How can a small protein grip a surface where charged side chains, which are costly to take out of water, lie among hydrophobic ones? That was the problem posed by the helices and strands of RelE, the toxin of a bacterial addiction module. All structures and binding effects described here were computed, not measured.

The target: MAGDPTAWTVEWHTTASGQRPLRTFLEGLAGRNREEAIALIELVGRWGNQLRPPRSKPLGGRLFESRGHDVRIFYTFRPGRRIVLLDGLVKKRDQIPHDVLALVRRYQSEAEATSAR

The starting nanobody: QVQLQESGGGLVQAGGSLKLSCTASGLTLSKYSTGWFRQIARKKREFVASISGYFGDTNYLDSVKGRFIISRDDAKNTLYLQMNSLKPEDTAVYYCAALVPTLESEIVIPYYYWGQGTQVTVSS

Predicted complex (target, then binder):
Amino acid sequence: MAGDPTAWTVEWHTTASGQRPLRTFLEGLAGRNREEAIALIELVGRWGNQLRPPRSKPLGGRLFESRGHDVRIFYTFRPGRRIVLLDGLVKKRDQIPHDVLALVRRYQSEAEATSAR
Amino acid sequence: QVQLQESGGGLVQAGGSLKLSCTASGLTLSKYSTGWFRQIARKKREFVASISGYFGDTNYLDSVKGRFIISRDDAKNTLYLQMNSLKPEDTAVYYCAALVPTLESEIVIPYYYWGQGTQVTVSS
């Protein structure tokens, strides 16, 4: 039978050089952090823009943070019920490092420019 | 081989209760989002309730909130749906489902496993 009518298409951001920052992040994880990251990705794909706190936090400018206990996953929305996974972080403090956020904003801009067509 | 098997359906009078079970083999239910869907005659399959794997968050169709309770027994690899205060409009075939994300492609694609369904009939 037909699946979930609210399903979102979830994509890895791919840089111009072909790197996939979130996929690389996930591949470097083990144990509970990996399980948590996979669970967050599933929740983002299942719920999309209906994912609520504490699992989702808007960061402004259509940038979002999916939040586990230790893992953060950054994502943005694109037309056509698409979600682009930008990067991830195992947080050691409450605040996201400024340089990480700047990098994620750059990835967001790249993803938005690529899917302009 | 993944299999999901529902049980616990049957005929019950309005106001009554039933508890559905879904036992999985080939898949650890607690690792994935799992849930219940139903198909009312001549209508599309609709979401009823879910429980997320890692975090354990539950979600419900508005019309069943407060009446239905989803739960999971990890030791038995079994998903449950306690259905209370049943109404004739709850009559449907109830399906167990598990959502498994596929992380191997350009796109993260969910793969759904479905049970065969169990009939629930609520008489007035």
């Amino acid at each position: 039978m037909a699946g979930d009518p609210t399903a979102w298409t979830v994509e890895w951001h791919t840089t111009a050089s072909g790197q996939r920052p979130l996929r690389t992040f996930l591949e470097g994880l083990a144990g509970r952090n990996r399980e948590e990251a996979i669970a967050l990705i599933e929740l983002v794909g299942r719920w999309g823009n209906q994912l609520r706190p504490p699992r989702s936090k808007p960061l402004g400018g259509r940038l979002f943070e999916s939040r586990g206990h230790d893992v953060r996953i950054f994502y943005t929305f694109r037309p056509g019920r698409r979600i682009v996974l930008l990067d991830g972080l195992v947080k050691k403090r409450d605040q996201i490092p400024h340089d990480v956020l700047a990098l994620v904003r750059r990835y967001q801009s790249e993803a938005e420019a690529t899917s302009a067509r | 081989q993944v299999q999901l098997q529902e049980s616990g359906g049957g005929l019950v009078q309005a106001g009554g209760s039933l508890k559905l079970s879904c036992t999985a083999s080939g898949l650890t239910l607690s690792k994935y989002s799992t849930g219940w869907f139903r198909q009312i005659a001549r209508k599309k399959r609709e979401f009823v309730a879910s429980i997320s794997g890692y975090f354990g968050d539950t979600n419900y169709l508005d019309s069943v909130k407060g009446r239905f309770i989803i739960s999971r027994d990890d030791a038995k690899n079994t998903l449950y749906l306690q259905m209370n205060s049943l109404k004739p409009e709850d009559t449907a075939v109830y399906y167990c489902a598990a959502l498994v994300p596929t992380l191997e492609s350009e796109i993260v694609i969910p793969y759904y496993y479905w049970g065969q369904g169990t009939q629930v009939t609520v008489s007035s």

Numbering runs sequentially along each chain rather than by an antibody scheme. Each variant was made from the parent, the best nanobody so far.

Leucine in place of Phe55, with valine in place of Ile107, was predicted to bind far worse. In CDR2, Phe55 had nestled against RelE's Ala39, Leu40, Leu43 and their neighbors, while Ile107 in CDR3 touched RelE's Glu11. Smaller side chains may have underfilled these sites, but no reliable complex emerged to show this.

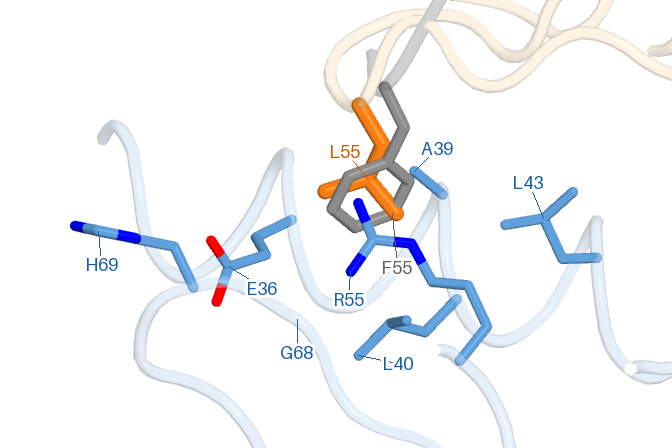
Leucine (orange) in place of Phe55 (gray), with RelE residues including Ala39, Leu40 and Leu43 in blue. Throughout, dashed lines are the polar contacts of just the one model drawn; the discussion ignores those that don't recur across predictions.

With isoleucine in place of Asn59 and aspartate in place of Leu103, predicted affinity was much lower. The nanobody's placement became uncertain. Asn59 had rested on RelE's Trp47, and Leu103 on its Trp12 and Ile38, a hydrophobic patch likely to resist a carboxylate.

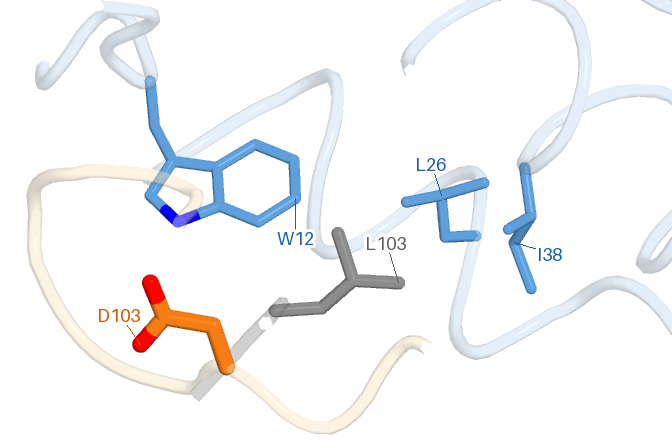
Aspartate in place of Leu103, beside RelE's Trp12, Leu26 and Ile38.

Glutamate in place of Asp57 and aspartate in place of Glu106 left predicted affinity about the same. Both acids kept their salt bridges, to RelE's Arg55 and Arg20 respectively, suggesting that these flexible arginines could accommodate a change in reach. The parent stayed as it was.

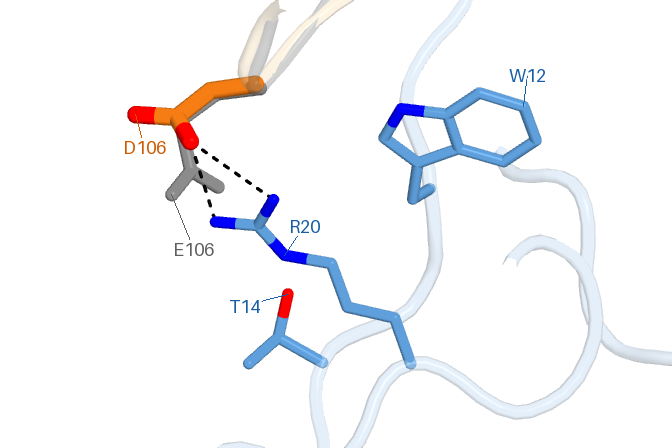
Aspartate in place of Glu106, near RelE's Trp12, Thr14 and Arg20.

Phenylalanine in place of Tyr54, together with leucine in place of Ser105, was expected to enhance affinity. The ring at 54 gave up hydrogen bonds to RelE's Arg32 and Glu36 and lay against its Arg32, Glu35, Glu36 and His69, while the nanobody's Lys31 gained contact with that same Glu35. Exposed hydrogen bonds compete with water, so packing may have been worth more. Position 105 kept its backbone hydrogen bonds to RelE's Trp12 and Arg23. This variant became the parent.

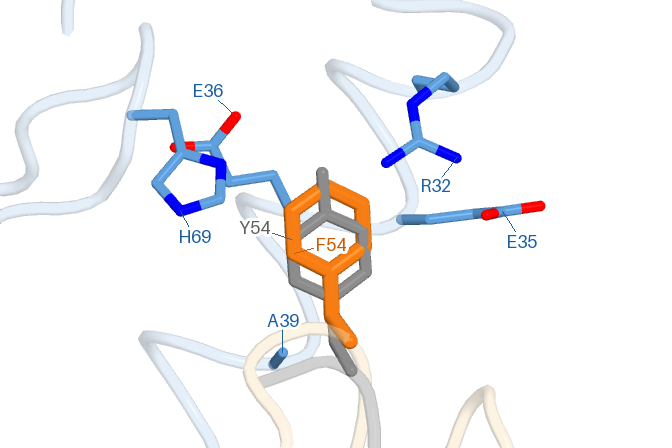
Phenylalanine in place of Tyr54, among RelE's Arg32, Glu35, Glu36 and His69.

Leucine in place of Phe54 and tryptophan in place of Val108 were together predicted to be very harmful. Leucine no longer reached RelE's Arg32 or His69. Tryptophan preserved the backbone pairing with RelE's Val10 but traded its Trp12 and Ile41 for Glu42, as though too bulky for valine's niche. Nanobody residues Lys31 and Ile107 also lost packing.

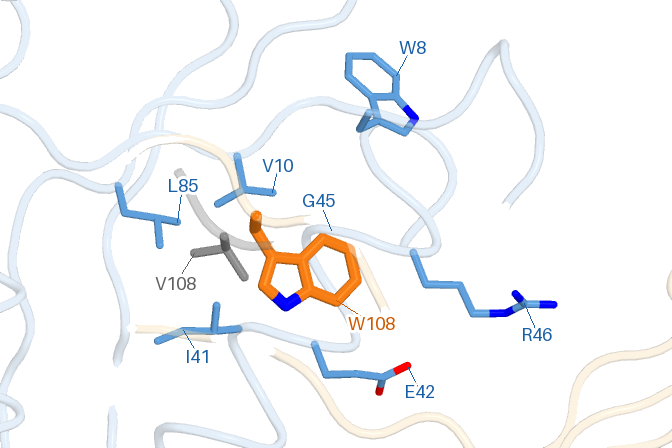
Tryptophan in place of Val108, with RelE's Val10, Ile41 and Glu42.

A variant with tryptophan in place of Ser33, asparagine in place of Asp57 and proline in place of Val108 was predicted to bind much worse. It gave no dependable structure, and each substitution was suspect. Ser33 in CDR1 had hydrogen-bonded to RelE's Glu42, asparagine cannot form a salt bridge, and proline lacks the amide hydrogen used in strand pairing.

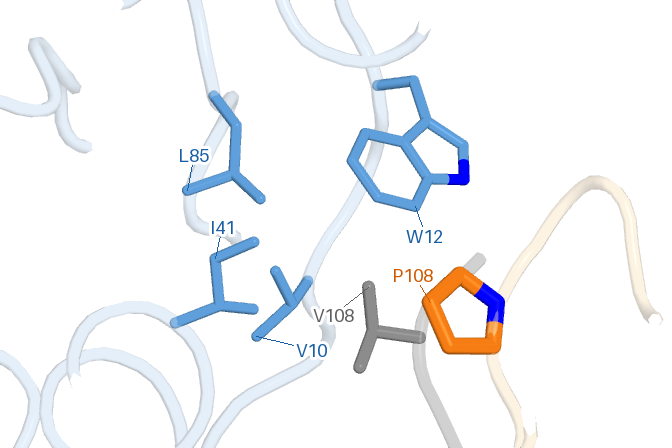
Proline in place of Val108, laid onto the parent's pose beside RelE's Val10, Trp12 and Ile41.

Glycine in place of Ser52, with tyrosine in place of Phe54, was expected to reduce affinity sharply. Tyrosine recovered its earlier hydrogen bonds, but both CDR2 rings left RelE's His69, and Lys31 lost its salt bridge to RelE's Glu35. Glycine gave up a faint contact with RelE's Leu43 and may also have loosened the loop.

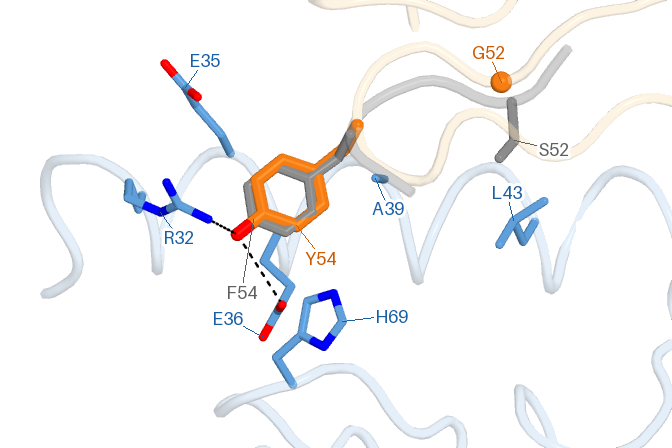
Tyrosine in place of Phe54 and glycine in place of Ser52, near RelE's Arg32, Glu36, Leu43 and His69.

With glycine in place of Phe54 and tryptophan in place of Tyr112, predicted affinity was far lower. Glycine removed the ring that had covered part of RelE's helix, whereas Tyr112 had only grazed RelE's Met1. Without a trustworthy complex, the cause remained uncertain.

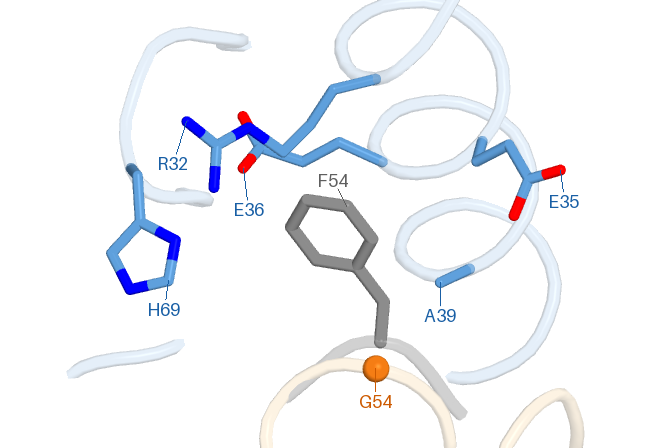
Glycine in place of Phe54, facing RelE's Arg32, Glu35, Glu36 and His69.

Lysine in place of Asp57 and threonine in place of Tyr112 were predicted to be strongly harmful. No clear binding mode remained. Lysine put a positive charge where an acid had paired with RelE's Arg55, making repulsion a plausible contributor.

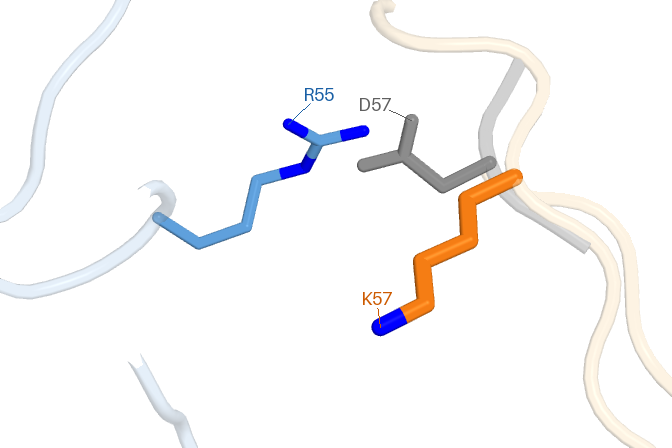
Lysine in place of Asp57, beside RelE's Arg55.

Serine in place of Asp57, with isoleucine in place of Leu103, was expected to reduce affinity greatly. The complex could not be modeled reliably. Serine removed the charge needed for the salt bridge, and isoleucine, which branches nearer the backbone, may have fitted RelE's Trp12 and Ile38 poorly.

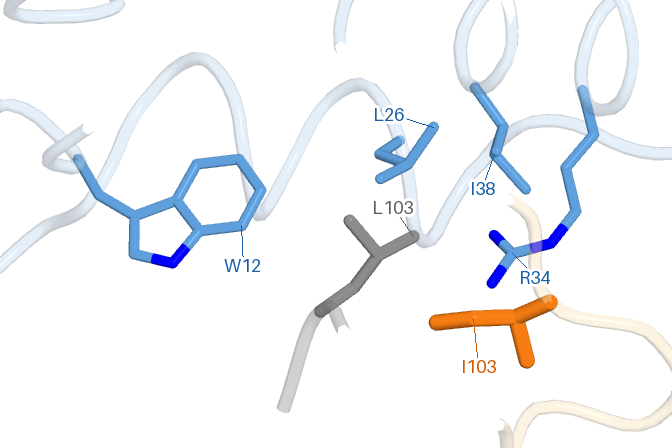
Isoleucine in place of Leu103, overlaid on the parent's pose with RelE's Trp12, Leu26 and Ile38.

A variant carrying valine in place of Thr34, glycine in place of Phe54 and phenylalanine in place of Pro110 was predicted to bind worse. Position 34 stayed out of contact, and Gly54 merely brushed RelE's Glu35, while the nanobody's Lys31, Phe55 and Asn59 lost interactions. Phe110 newly reached RelE's Ile41 and Glu42, perhaps partly offsetting the missing ring.

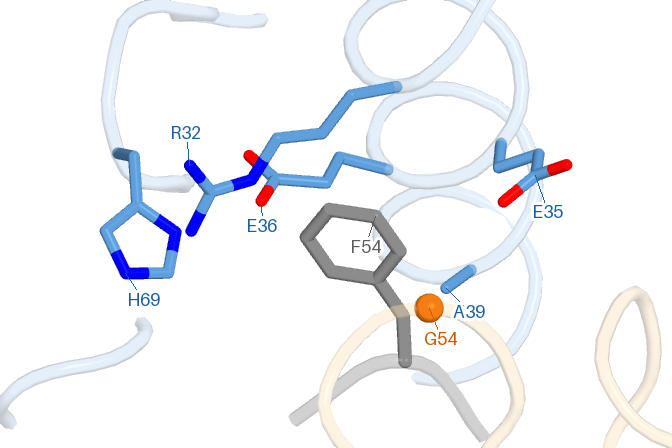
Glycine in place of Phe54, with RelE's Arg32, Glu35, Glu36 and Ala39.

With alanine in place of Ser33, valine in place of Ser52 and phenylalanine in place of Tyr111, predicted affinity was much lower. No convincing complex formed. Each substitution removed a hydroxyl, but only Ser33 had hydrogen-bonded to the target, at Glu42. Valine may also have crowded CDR2.

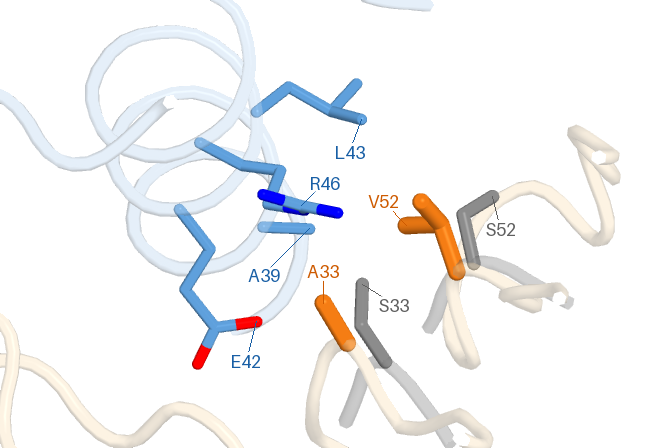
Alanine in place of Ser33 and valine in place of Ser52, near RelE's Glu42, Leu43 and Arg46.

Glutamate in place of Gly53 and isoleucine in place of Leu99 were predicted to be very harmful. The binding geometry was unresolved. Gly53 had skimmed RelE's Ala39, possibly leaving no room for a side chain, and isoleucine may have disturbed the packing of position 99 against RelE's Glu42.

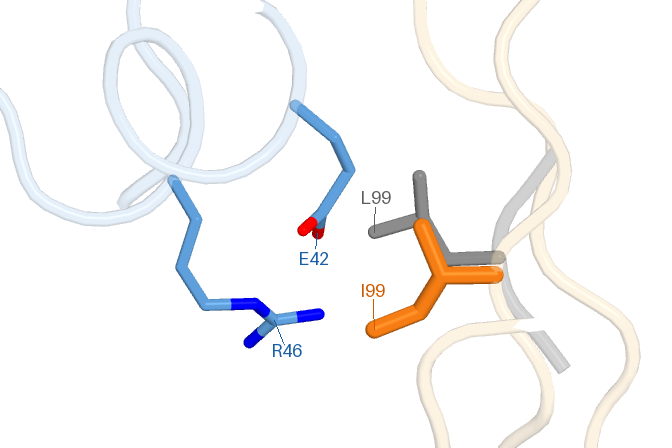
Isoleucine in place of Leu99, beside RelE's Glu42 and Arg46.

Glutamine in place of Gly53, asparagine in place of Leu103 and serine in place of Tyr112 gave a variant predicted to bind far worse. It had no settled position on the target. Bulk at 53 and a polar amide facing RelE's Trp12 and Ile38 were both plausible causes.

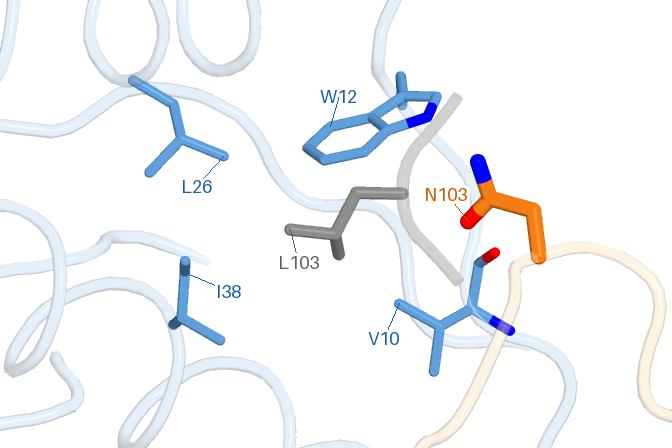
Asparagine in place of Leu103, laid onto the parent's pose near RelE's Trp12, Leu26 and Ile38.

Glutamate in place of Asp57, glycine in place of Glu104 and arginine in place of Tyr111 were together predicted to be helpful. Glu57 kept the salt bridge and leaned on RelE's Arg55, as in the earlier neutral variant, while Arg111 made no lasting contact. Position 104 kept its backbone hydrogen bond to RelE's Arg23 and added one to its Trp12, whose backbone also paired with the nanobody's Glu106. Glycine's flexibility may have let CDR3 settle along the strand, though no variant isolated it. All three were carried forward.

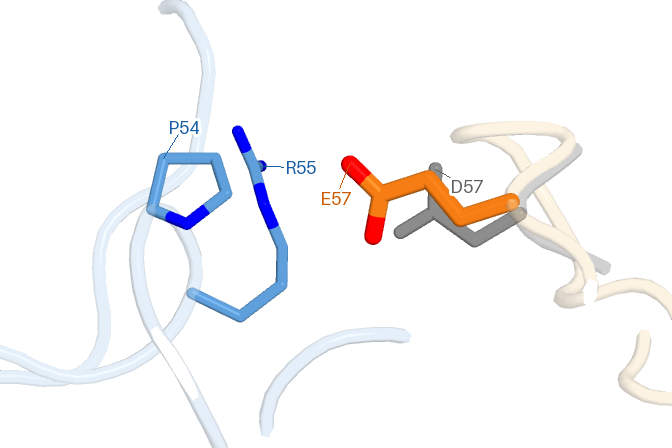
Glutamate in place of Asp57, with RelE's Pro54 and Arg55.

With threonine in place of Ser52 and phenylalanine in place of Pro110, predicted affinity was higher. Thr52 lightly touched RelE's Arg46 as well as Leu43. Where proline had made no steady contact, Phe110 met RelE's Pro5, Val10, Glu42 and Gly45. Leu99 and Tyr112 also reached RelE's Pro5, and Tyr112 hydrogen-bonded to the backbone of its Met1. These gains apparently outweighed losing Lys31's salt bridge and Glu57's packing, and both substitutions were kept.

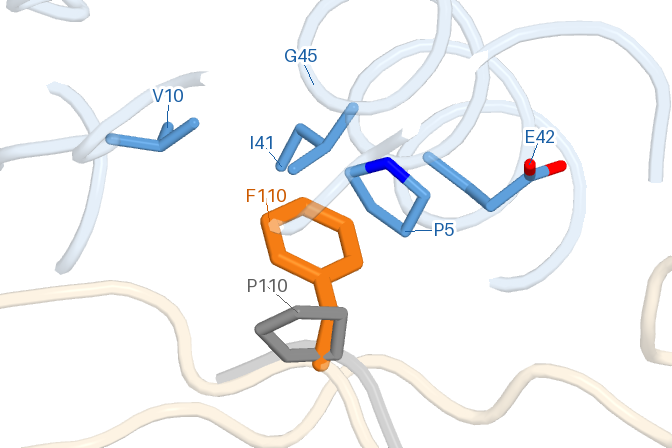
Phenylalanine in place of Pro110, among RelE's Pro5, Val10, Glu42 and Gly45.

This last variant was the best overall, predicted to bind far better than the start, with a confidently modeled interface. It had acquired Thr52, Phe54, Glu57, Gly104, Leu105, Phe110 and Arg111.

Its sequence: QVQLQESGGGLVQAGGSLKLSCTASGLTLSKYSTGWFRQIARKKREFVASITGFFGETNYLDSVKGRFIISRDDAKNTLYLQMNSLKPEDTAVYYCAALVPTLGLEIVIFRYYWGQGTQVTVSS

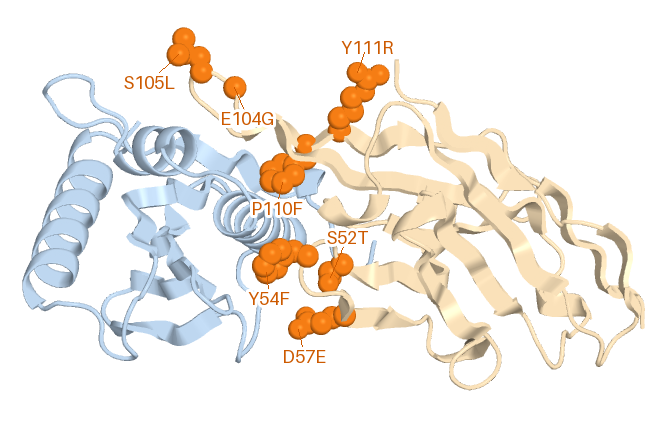
The final complex, with RelE pale blue, the nanobody pale orange and side chains that differ from the start as orange spheres.

In CDR2, the predictions favored phenylalanines at 54 and 55 against RelE's helix and an acid of either length at 57 for its Arg55. In CDR1, they favored serine at 33 for RelE's Glu42. In CDR3, they favored backbone pairing with RelE's Val10 and Trp12, supported by leucine at 103, glycine at 104, compact valine at 108 and an aromatic ring at 110. They argued against losing either CDR2 ring or the acid at 57, enlarging 53, making 103 polar, and putting proline or tryptophan at 108. Because substitutions always came in groups, each of these preferences remained an inference.